Side-chain changes in a nanobody designed against Vibrio cholerae ribosomal protein bL25

Target, large ribosomal subunit protein bL25 of Vibrio cholerae serotype O1: MKFEAVLRTDLGKGASRRLRNTGYFPAIVYGGEAAPVSISLNHDDVMNQMDKPEFYEAIVLVIDGQEVKVKPQDVQRHAYKPKVEHMDFIRI

Starting nanobody (VHH): QVQLQESGGGLVQAGGSLRLSCAASGRTSSIHMTGWYRQAPGKEREFVATIHWDGILSYADSVKGRFTISRDNAKNTVYLQMNSLKPEDTAVYYCAALSRSDIYDAEGNNIFHYWGQGTQVTVSS

Predicted complex (target, then binder):
């Protein structure tokens, strides 16, 4: 499964709240031989796949037109709502 | 708030070793990721290594196999063991941290909000 991702350029505190208000959520990509980066992902596109075992094995993120293989390592969820607030991805 | 202090830099001969330390103080239990970056004169700051709170390590290709990042949670300190040093490793080395509260406000290619003042490493040929 594959998701389009955008490098985040919005700065400062409150940027993630503004992002989530538009149907996206922040994530970080770390590990491997590159610096960690922050991205945004479409919330419903990701959430619709999170009940599938394949989601937790391997994912392809398209970041600036480049395919990056990753694995979800941590999910930060809203306390009351069925929403993802942030996700950590390790490069594989 | 997290404060970072680097130490352990110095002058060393090519082929030698140094160990850098990054001591963290303040809200250290909230640290999500710690990293080492370096900047040589006239060059952009570059990624060296990171350690994620889950223990996953990452290294720049140029240092892989020679540098080792590690963590001592009891001392709130992250280390960079640098072996087989080369003249091109000469730089100011910076410790950087991302707290858990700041993961939402990370900026693309520069996710770290807290930085130390840097420690000079000079490798002579």
């Amino acid at each position: 499964m594959k998701f389009e991702a955008v490098l985040r350029t919005d700065l400062g505190k409150g940027a993630s709240r503004r992002l989530r208000n538009t149907g996206y959520f922040p994530a970080i990509v770390y590990g491997g031989e590159a610096a960690p980066v922050s991205i945004s992902l479409n919330h419903d596109d990701v959430m619709n796949q999170m009940d599938k075992p394949e989601f937790y094995e391997a994912i392809v993120l398209v970041i600036d037109g480049q395919e990056v293989k990753v694995k979800p390592q941590d999910v930060q969820r809203h306390a009351y709502k069925p929403k993802v607030e942030h996700m950590d991805f390790i490069r594989i | 708030q997290v404060q970072l202090q680097e130490s352990g830099g110095g002058l060393v001969q090519a082929g030698g070793s140094l160990r850098l330390s990054c001591a963290a103080s303040g809200r250290t239990s909230s640290i999500h990721m710690t990293g080492w970056y370096r900047q040589a004169p006239g060059k952009e700051r570059e990624f060296v290594a990171t350690i994620h709170w889950d223990g996953i390590l990452s290294y720049a290709d140029s240092v892989k196999g020679r540098f080792t990042i590690s963590r001592d949670n009891a001392k709130n300190t992250v280390y960079l063991q640098m072996n087989s040093l080369k003249p091109e490793d000469t730089a100011v080395y910076y410790c950087a941290a991302l707290s858990r509260s700041d993961i939402y406000d990370a900026e693309g290619n520069n996710i770290f909000h807290y930085w130390g003042q840097g420690t000079q490493v000079t490798v002579s040929s």

The site comprised target strands bearing I28, Y30, S38, H86 and D88, the loops R8–G14 and G31–P36, and a helix bearing S16 and R20. In the starting design, binder CDR1 and CDR2 met target Y30 and D88, CDR2 and the framework lay against the G31–P36 loop, and CDR3 reached target R8, S16, S38 and H86. All structures and effects on binding were computed, and none was measured. Numbering is sequential along each chain and follows no antibody scheme. Every change was made in the binder, on the current lead, which was initially the starting design.

Variant 1, W53->K + A106->D + F112->M, was predicted to be harmful and was dropped. Binder F112 had rested on target P36, while W53 and A106 had only grazed the target. No reliable pose emerged, so the new contacts were unknown. Losing an aromatic ring against proline was one possible cost, but the changes could not be separated.

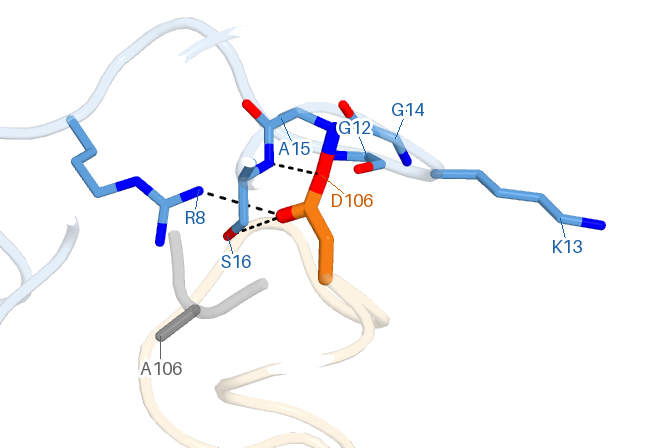
A106->D near target R8, G14 and S16, with the old binder overlaid on the new pose (old side chain gray, new orange, target residues blue). Throughout, dashed lines are the polar contacts of just the one model drawn; the text counts only contacts that most of the models share.

Variant 2, S58->W + Y104->E + I111->W, was expected to be a far weaker binder and was discarded. Binder S58 had hydrogen-bonded to the backbone of target G31, G32 and A34, Y104 had lain against target E85 and H86, and I111 against target P36–S38. The complex could not be modelled with confidence. Tryptophan may have been too bulky for either close-fitting position.

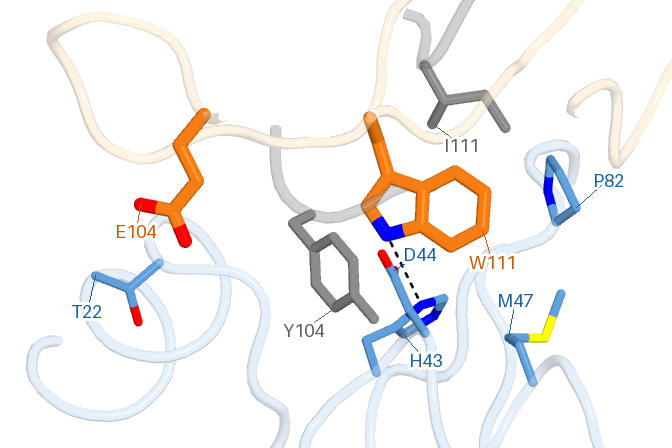
I111->W and Y104->E with target T22, H43, D44, M47 and P82, the old binder overlaid on the new pose.

Variant 3, E107->S, was predicted to be harmless but no improvement, and the lead stood. In CDR3, serine kept the glutamate's contact with target L11 and added a hydrogen bond to the target R8 backbone, while binder D105 gained one to target S16. Such bonds may do little more than replace bonds to water.

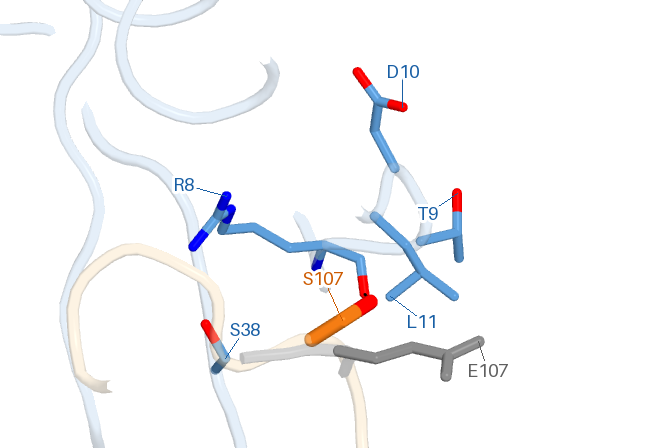
E107->S beside target R8–L11 and S38.

Variant 4, D105->L + A106->G + E107->S, was expected to bind about as well as the current lead and was not retained. Leucine gave up the hydrogen bond from D105 to the target G14 backbone and only brushed that loop. The G106 backbone bonded to target R8 and S38, and S107 again reached the target R8 backbone. Gains and losses within CDR3 may have cancelled.

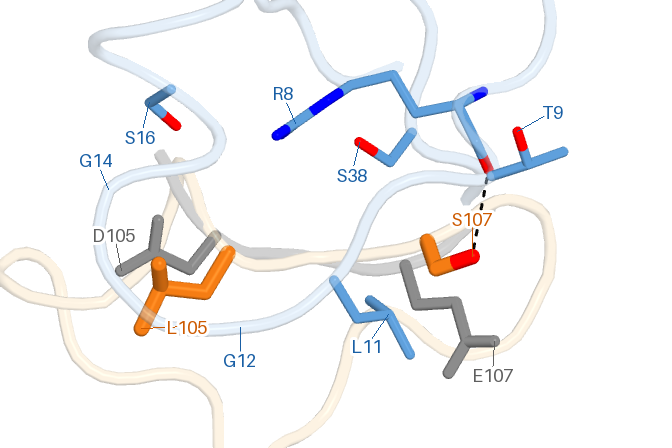
D105->L and E107->S near target R8, L11, G14 and S16.

Variant 5, H52->M + D105->Y + A106->E, was predicted to be harmful and was set aside. In CDR2, methionine still touched target Y30 but lost the histidine's hydrogen bond to target D88. Binder Y105 settled among target R8, L11, P26 and S38 and bonded to target G12 and H86, whereas E106 made little contact. The pose shifted, and the binder Y104 backbone released target R8 and S16. The tyrosine's extensive contacts apparently did not repay these losses.

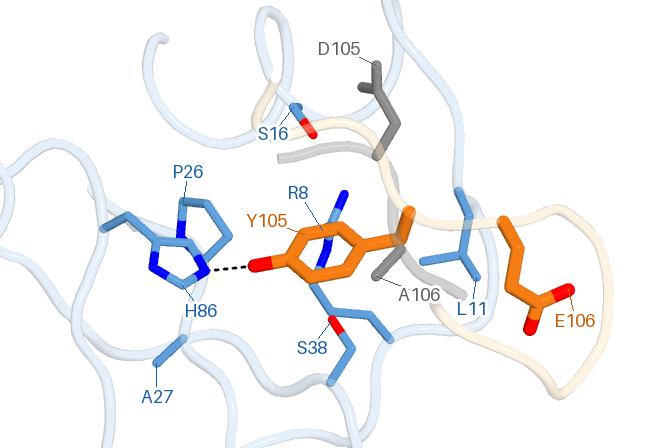
D105->Y and A106->E with target R8, L11, P26, S38 and H86.

Variant 6, Y104->E, was predicted to be neutral, leaving the lead in place. Glutamate exchanged the ring's packing on target E85 and H86 for contact with target S16 and a salt bridge to target R20. Its backbone hydrogen bonds survived, although binder G108 lost its bond to target R8. This tolerance pointed to one or both tryptophans as the likelier problem in variant 2.

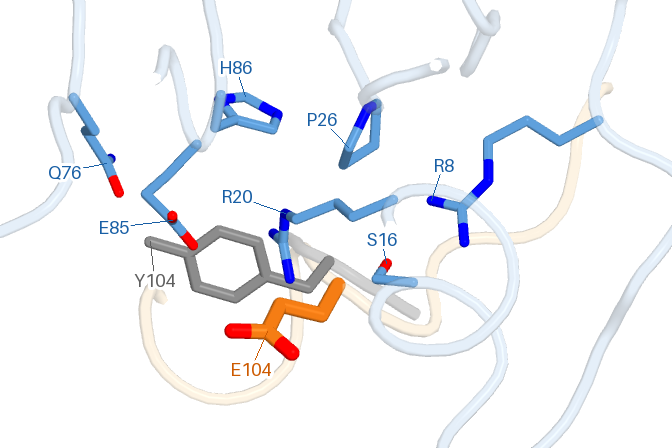
Y104->E among target S16, R20, E85 and H86.

Variant 7, I56->T + R100->A + D105->L, was expected to be neither a stronger nor a weaker binder and was not kept. In CDR2, threonine, branched like isoleucine, preserved packing on target Y30 and I90. Neither residue at binder position 100 engaged the target steadily, nor did L105. Binder Y104 gained contacts with target R20, P26 and E85, perhaps offsetting CDR3's looser hold on target R8, L11, G14 and S16.

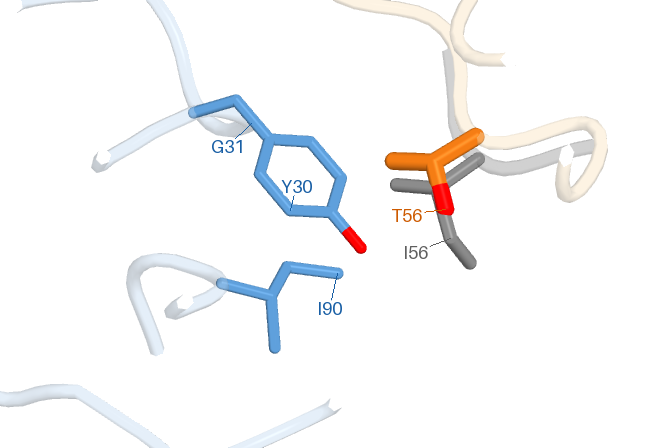
I56->T beside target Y30, G31 and I90.

Variant 8, A106->Y, was predicted to be harmless, without displacing the lead. Where alanine had scarcely reached the target, tyrosine lay against target I28 and S38 and hydrogen-bonded to target H86. Binder D105 gained bonds to the target helix, but Y104 lost its contacts with target R8 and E85, and E107 left target L11. The ring seemed to redistribute CDR3's contacts for no net benefit.

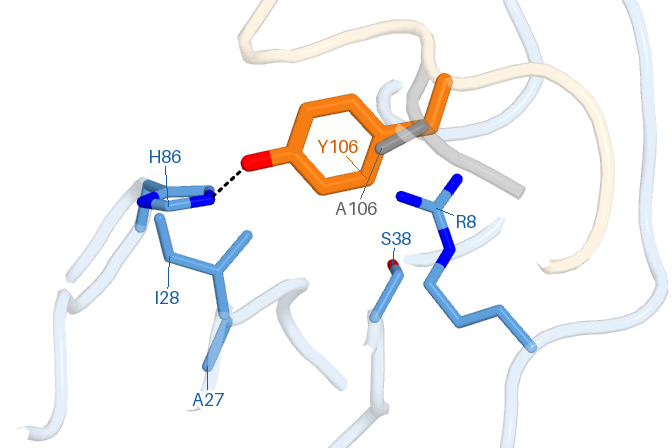
A106->Y with target I28, S38 and H86.

For variant 9, D105->L, expected binding was essentially unchanged, and so was the lead. Leucine's side chain could not hydrogen-bond to target G14 and found little to pack against. Binder Y104 moved from target E85 and H86 toward R20, and binder R100 bonded to target Q76. The aspartate's bond therefore appeared dispensable.

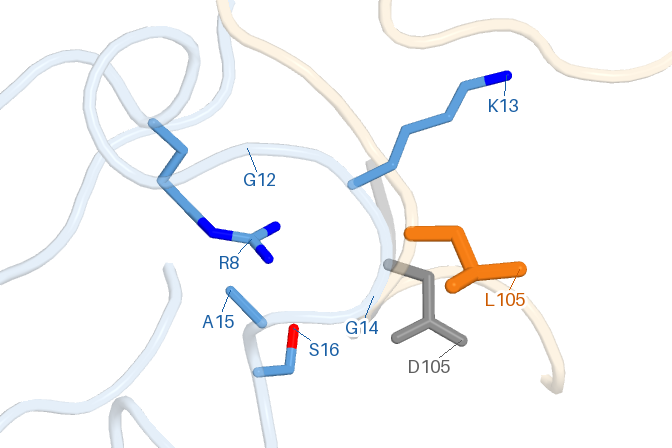
D105->L near target R8 and G12–S16.

Variant 10, H32->F + D54->Y + A106->D, was expected to be a weaker binder and was rejected. Phenylalanine lost the hydrogen bond from H32 to target D88, and tyrosine lost the one from D54 to target Y30; neither ring found firm packing. In a shifted pose, the D106 backbone bonded to target R17, binder H52 switched its bond from target D88 to Y30, and binder S58 released target G31. Disruption of this polar network was a plausible cause, though no single change could be blamed.

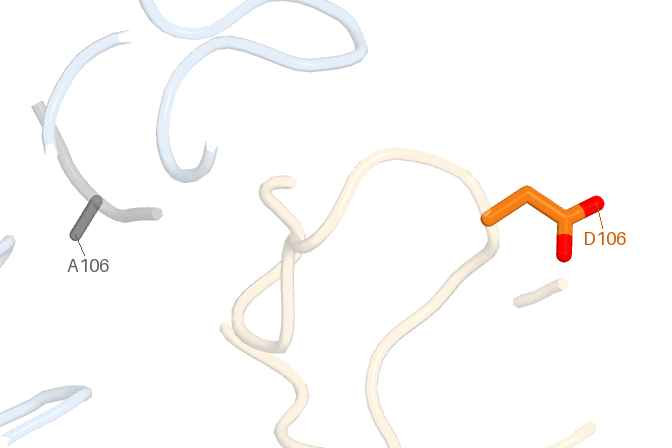
A106->D with the old binder overlaid on the new pose and no target residue near enough to draw.

Variant 11, H32->Y, was predicted to be helpful and became the current lead. This CDR1 tyrosine kept a hydrogen bond to target D88 and added packing against target I28 and D88. Its advantage probably lay in combining a larger ring, suited to the nonpolar isoleucine, with a hydroxyl able to donate to the carboxylate. The phenylalanine in variant 10 had lacked that donor, although other changes had accompanied it.

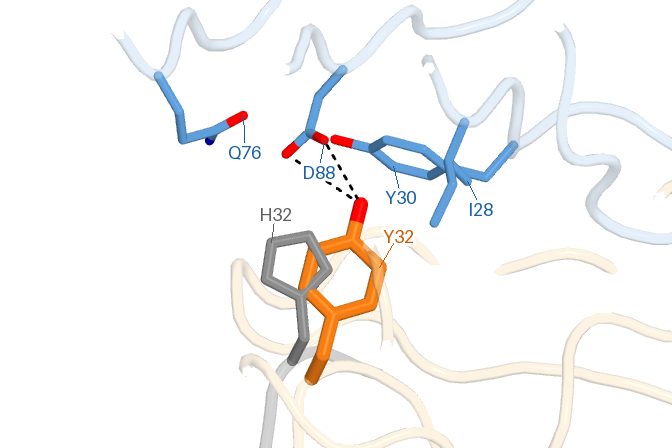
H32->Y with target I28, Y30, Q76 and D88.

Variant 12, Y104->R, was expected to bind much like the new lead and was not adopted. Arginine retained the backbone bonds to target R8 and S16, touched target P26 and formed a salt bridge with target E85. However, binder Y32 and I103 lost contact with target I28, and binder E107 approached the like-charged target D10. With target R20 and E85 both nearby, either charge at position 104 had found a partner, yet neither alone was predicted to help.

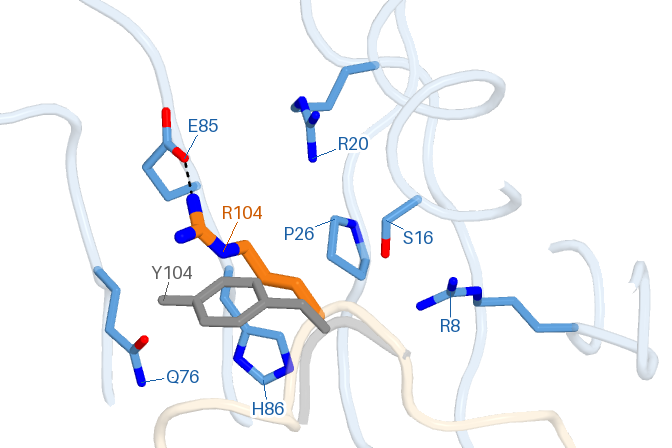
Y104->R among target R20, P26, E85 and H86.

Variant 13, I56->T + Y104->E + E107->S, was expected to be a slightly stronger binder, and all three changes were carried forward alongside Y32. T56 maintained packing on target Y30 and I90. E104 paired with target R20 and hydrogen-bonded to target S16, although it sat near the negative charge of target E85. S107 bonded to the backbone of target R8 and D10 and removed an acidic group from that neighbourhood. Each change had appeared earlier in a neutral variant, so the small gain could not be assigned to any one.

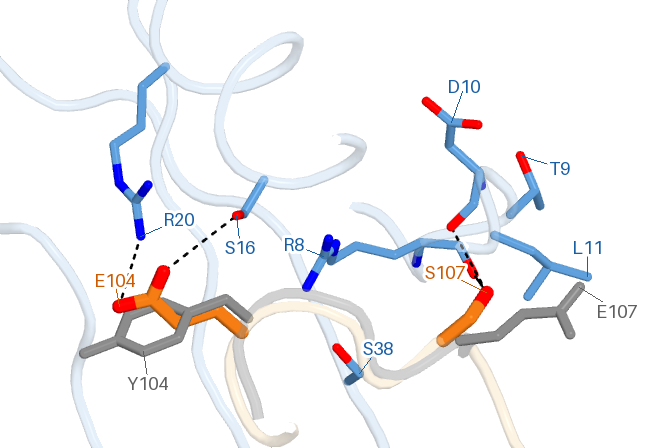
Y104->E and E107->S with target R8, D10, S16 and R20.

Variant 14, I31->F + D54->N + L57->I, was predicted to be helpful and took over as the current lead. Neither F31 in CDR1 nor I57 in CDR2 held a steady target contact, and N54 bonded to target Y30 as aspartate had. Elsewhere, binder N109 gained packing on target L7, while binder I103 left target I28. These contacts did not readily explain the gain. A neutral amide may have been cheaper to bury than a carboxylate, but that change was not tested alone.

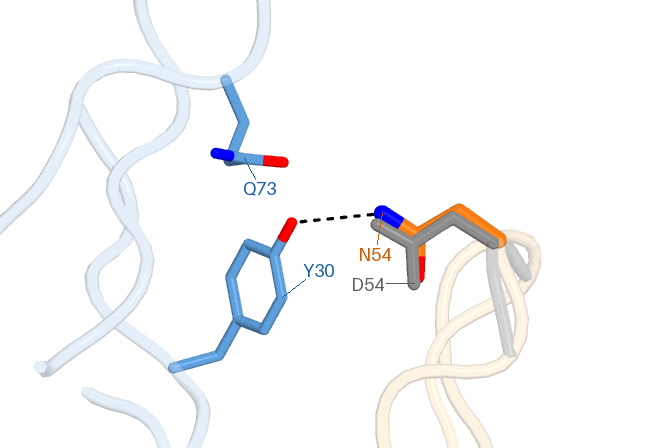
D54->N beside target Y30 and Q73.

Variant 15, I57->L, was predicted to be harmless, with no gain, so the lead kept I57. Neither side chain engaged the target steadily, and binder S58 lost its bond to the target G32 backbone at no evident cost. This reversion suggested that the preceding improvement had come from F31, N54 or both.

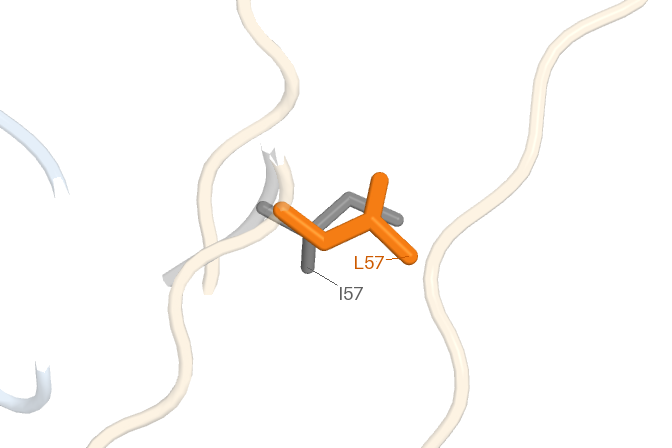
I57->L, with no target residue close enough to show.

Variant 16, G108->Q, was expected to be a weaker binder, and glycine stayed. Glutamine added packing on target L7 and kept the backbone pairing with target R8, but lost that with target S38. Neighbouring binder S107 lost its bonds to target R8 and D10, and binder T50 left target P36. Glycine probably allowed a close approach or backbone shape that glutamine could not match.

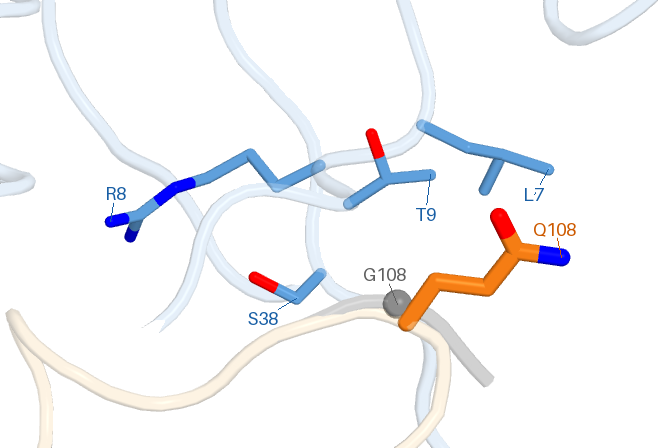
G108->Q with target L7, R8, T9 and S38.

Variant 17, T56->V + I103->L + A106->S, was predicted to be harmful and was not carried forward. V56 touched target Y30 but no longer I90, while L103 added packing on target I28 and S106 added a hydrogen bond to target S38. Binder D102 also gained a salt bridge to target K13. Against this, binder Y32 left target I28, and binder S58 and S107 lost bonds to target G32 and R8, respectively. Small displacements may have accumulated, but the contacts did not single out a cause.

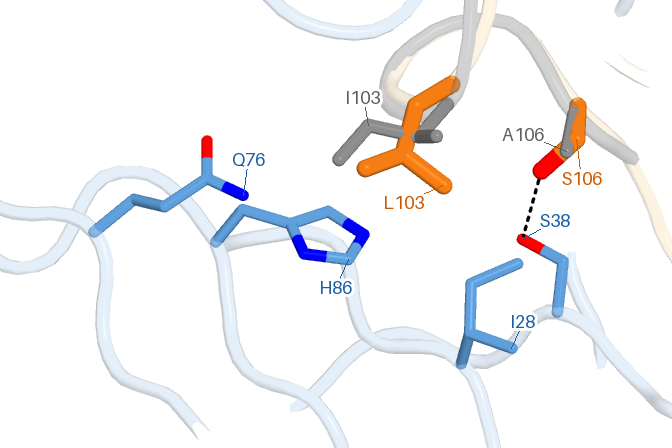
A106->S and I103->L near target I28, S38, Q76 and H86.

The best design was variant 14, carrying I31->F + H32->Y + D54->N + I56->T + L57->I + Y104->E + E107->S. It was expected to be a far stronger binder than the starting design, and its interface was modelled with moderate confidence.

Final sequence: QVQLQESGGGLVQAGGSLRLSCAASGRTSSFYMTGWYRQAPGKEREFVATIHWNGTISYADSVKGRFTISRDNAKNTVYLQMNSLKPEDTAVYYCAALSRSDIEDASGNNIFHYWGQGTQVTVSS

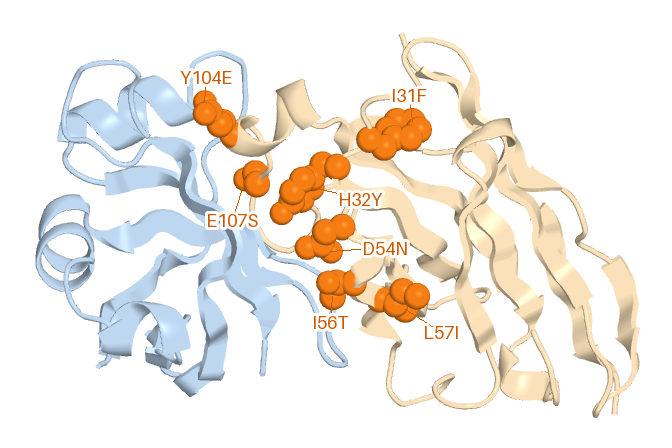
The whole final complex, with the target pale blue, the binder pale orange and side chains that differ from the start as orange spheres.

Overall, the predictions favored a binder that met target I28, Y30 and D88 with both packing and hydrogen bonds. Tyrosine at binder position 32 was the only change predicted to help on its own. Binder H52, N54 and a threonine or isoleucine at 56 surrounded target Y30. The target G31–S38 stretch was held by the binder's small, polar S58, nonpolar M33, F47, I111 and F112, and positive K64, although these were not tested individually. Beside target R8 and S38, the models favored close backbone pairing through binder G108, with serine accepted at 107.

Binder position 104 tolerated an aromatic side chain or either charge, and 105 and 106 accepted some substitutions, but extra contacts there did not by themselves improve predicted binding. The predictions disfavored glutamine at 108, and also combinations that put tryptophan at 58 and 111, removed hydrogen bonds to target D88, introduced K53 with D106 and M112, or introduced V56 with L103 and S106. Every variant with an acidic residue at 106 was predicted to be harmful, though that change was never made alone.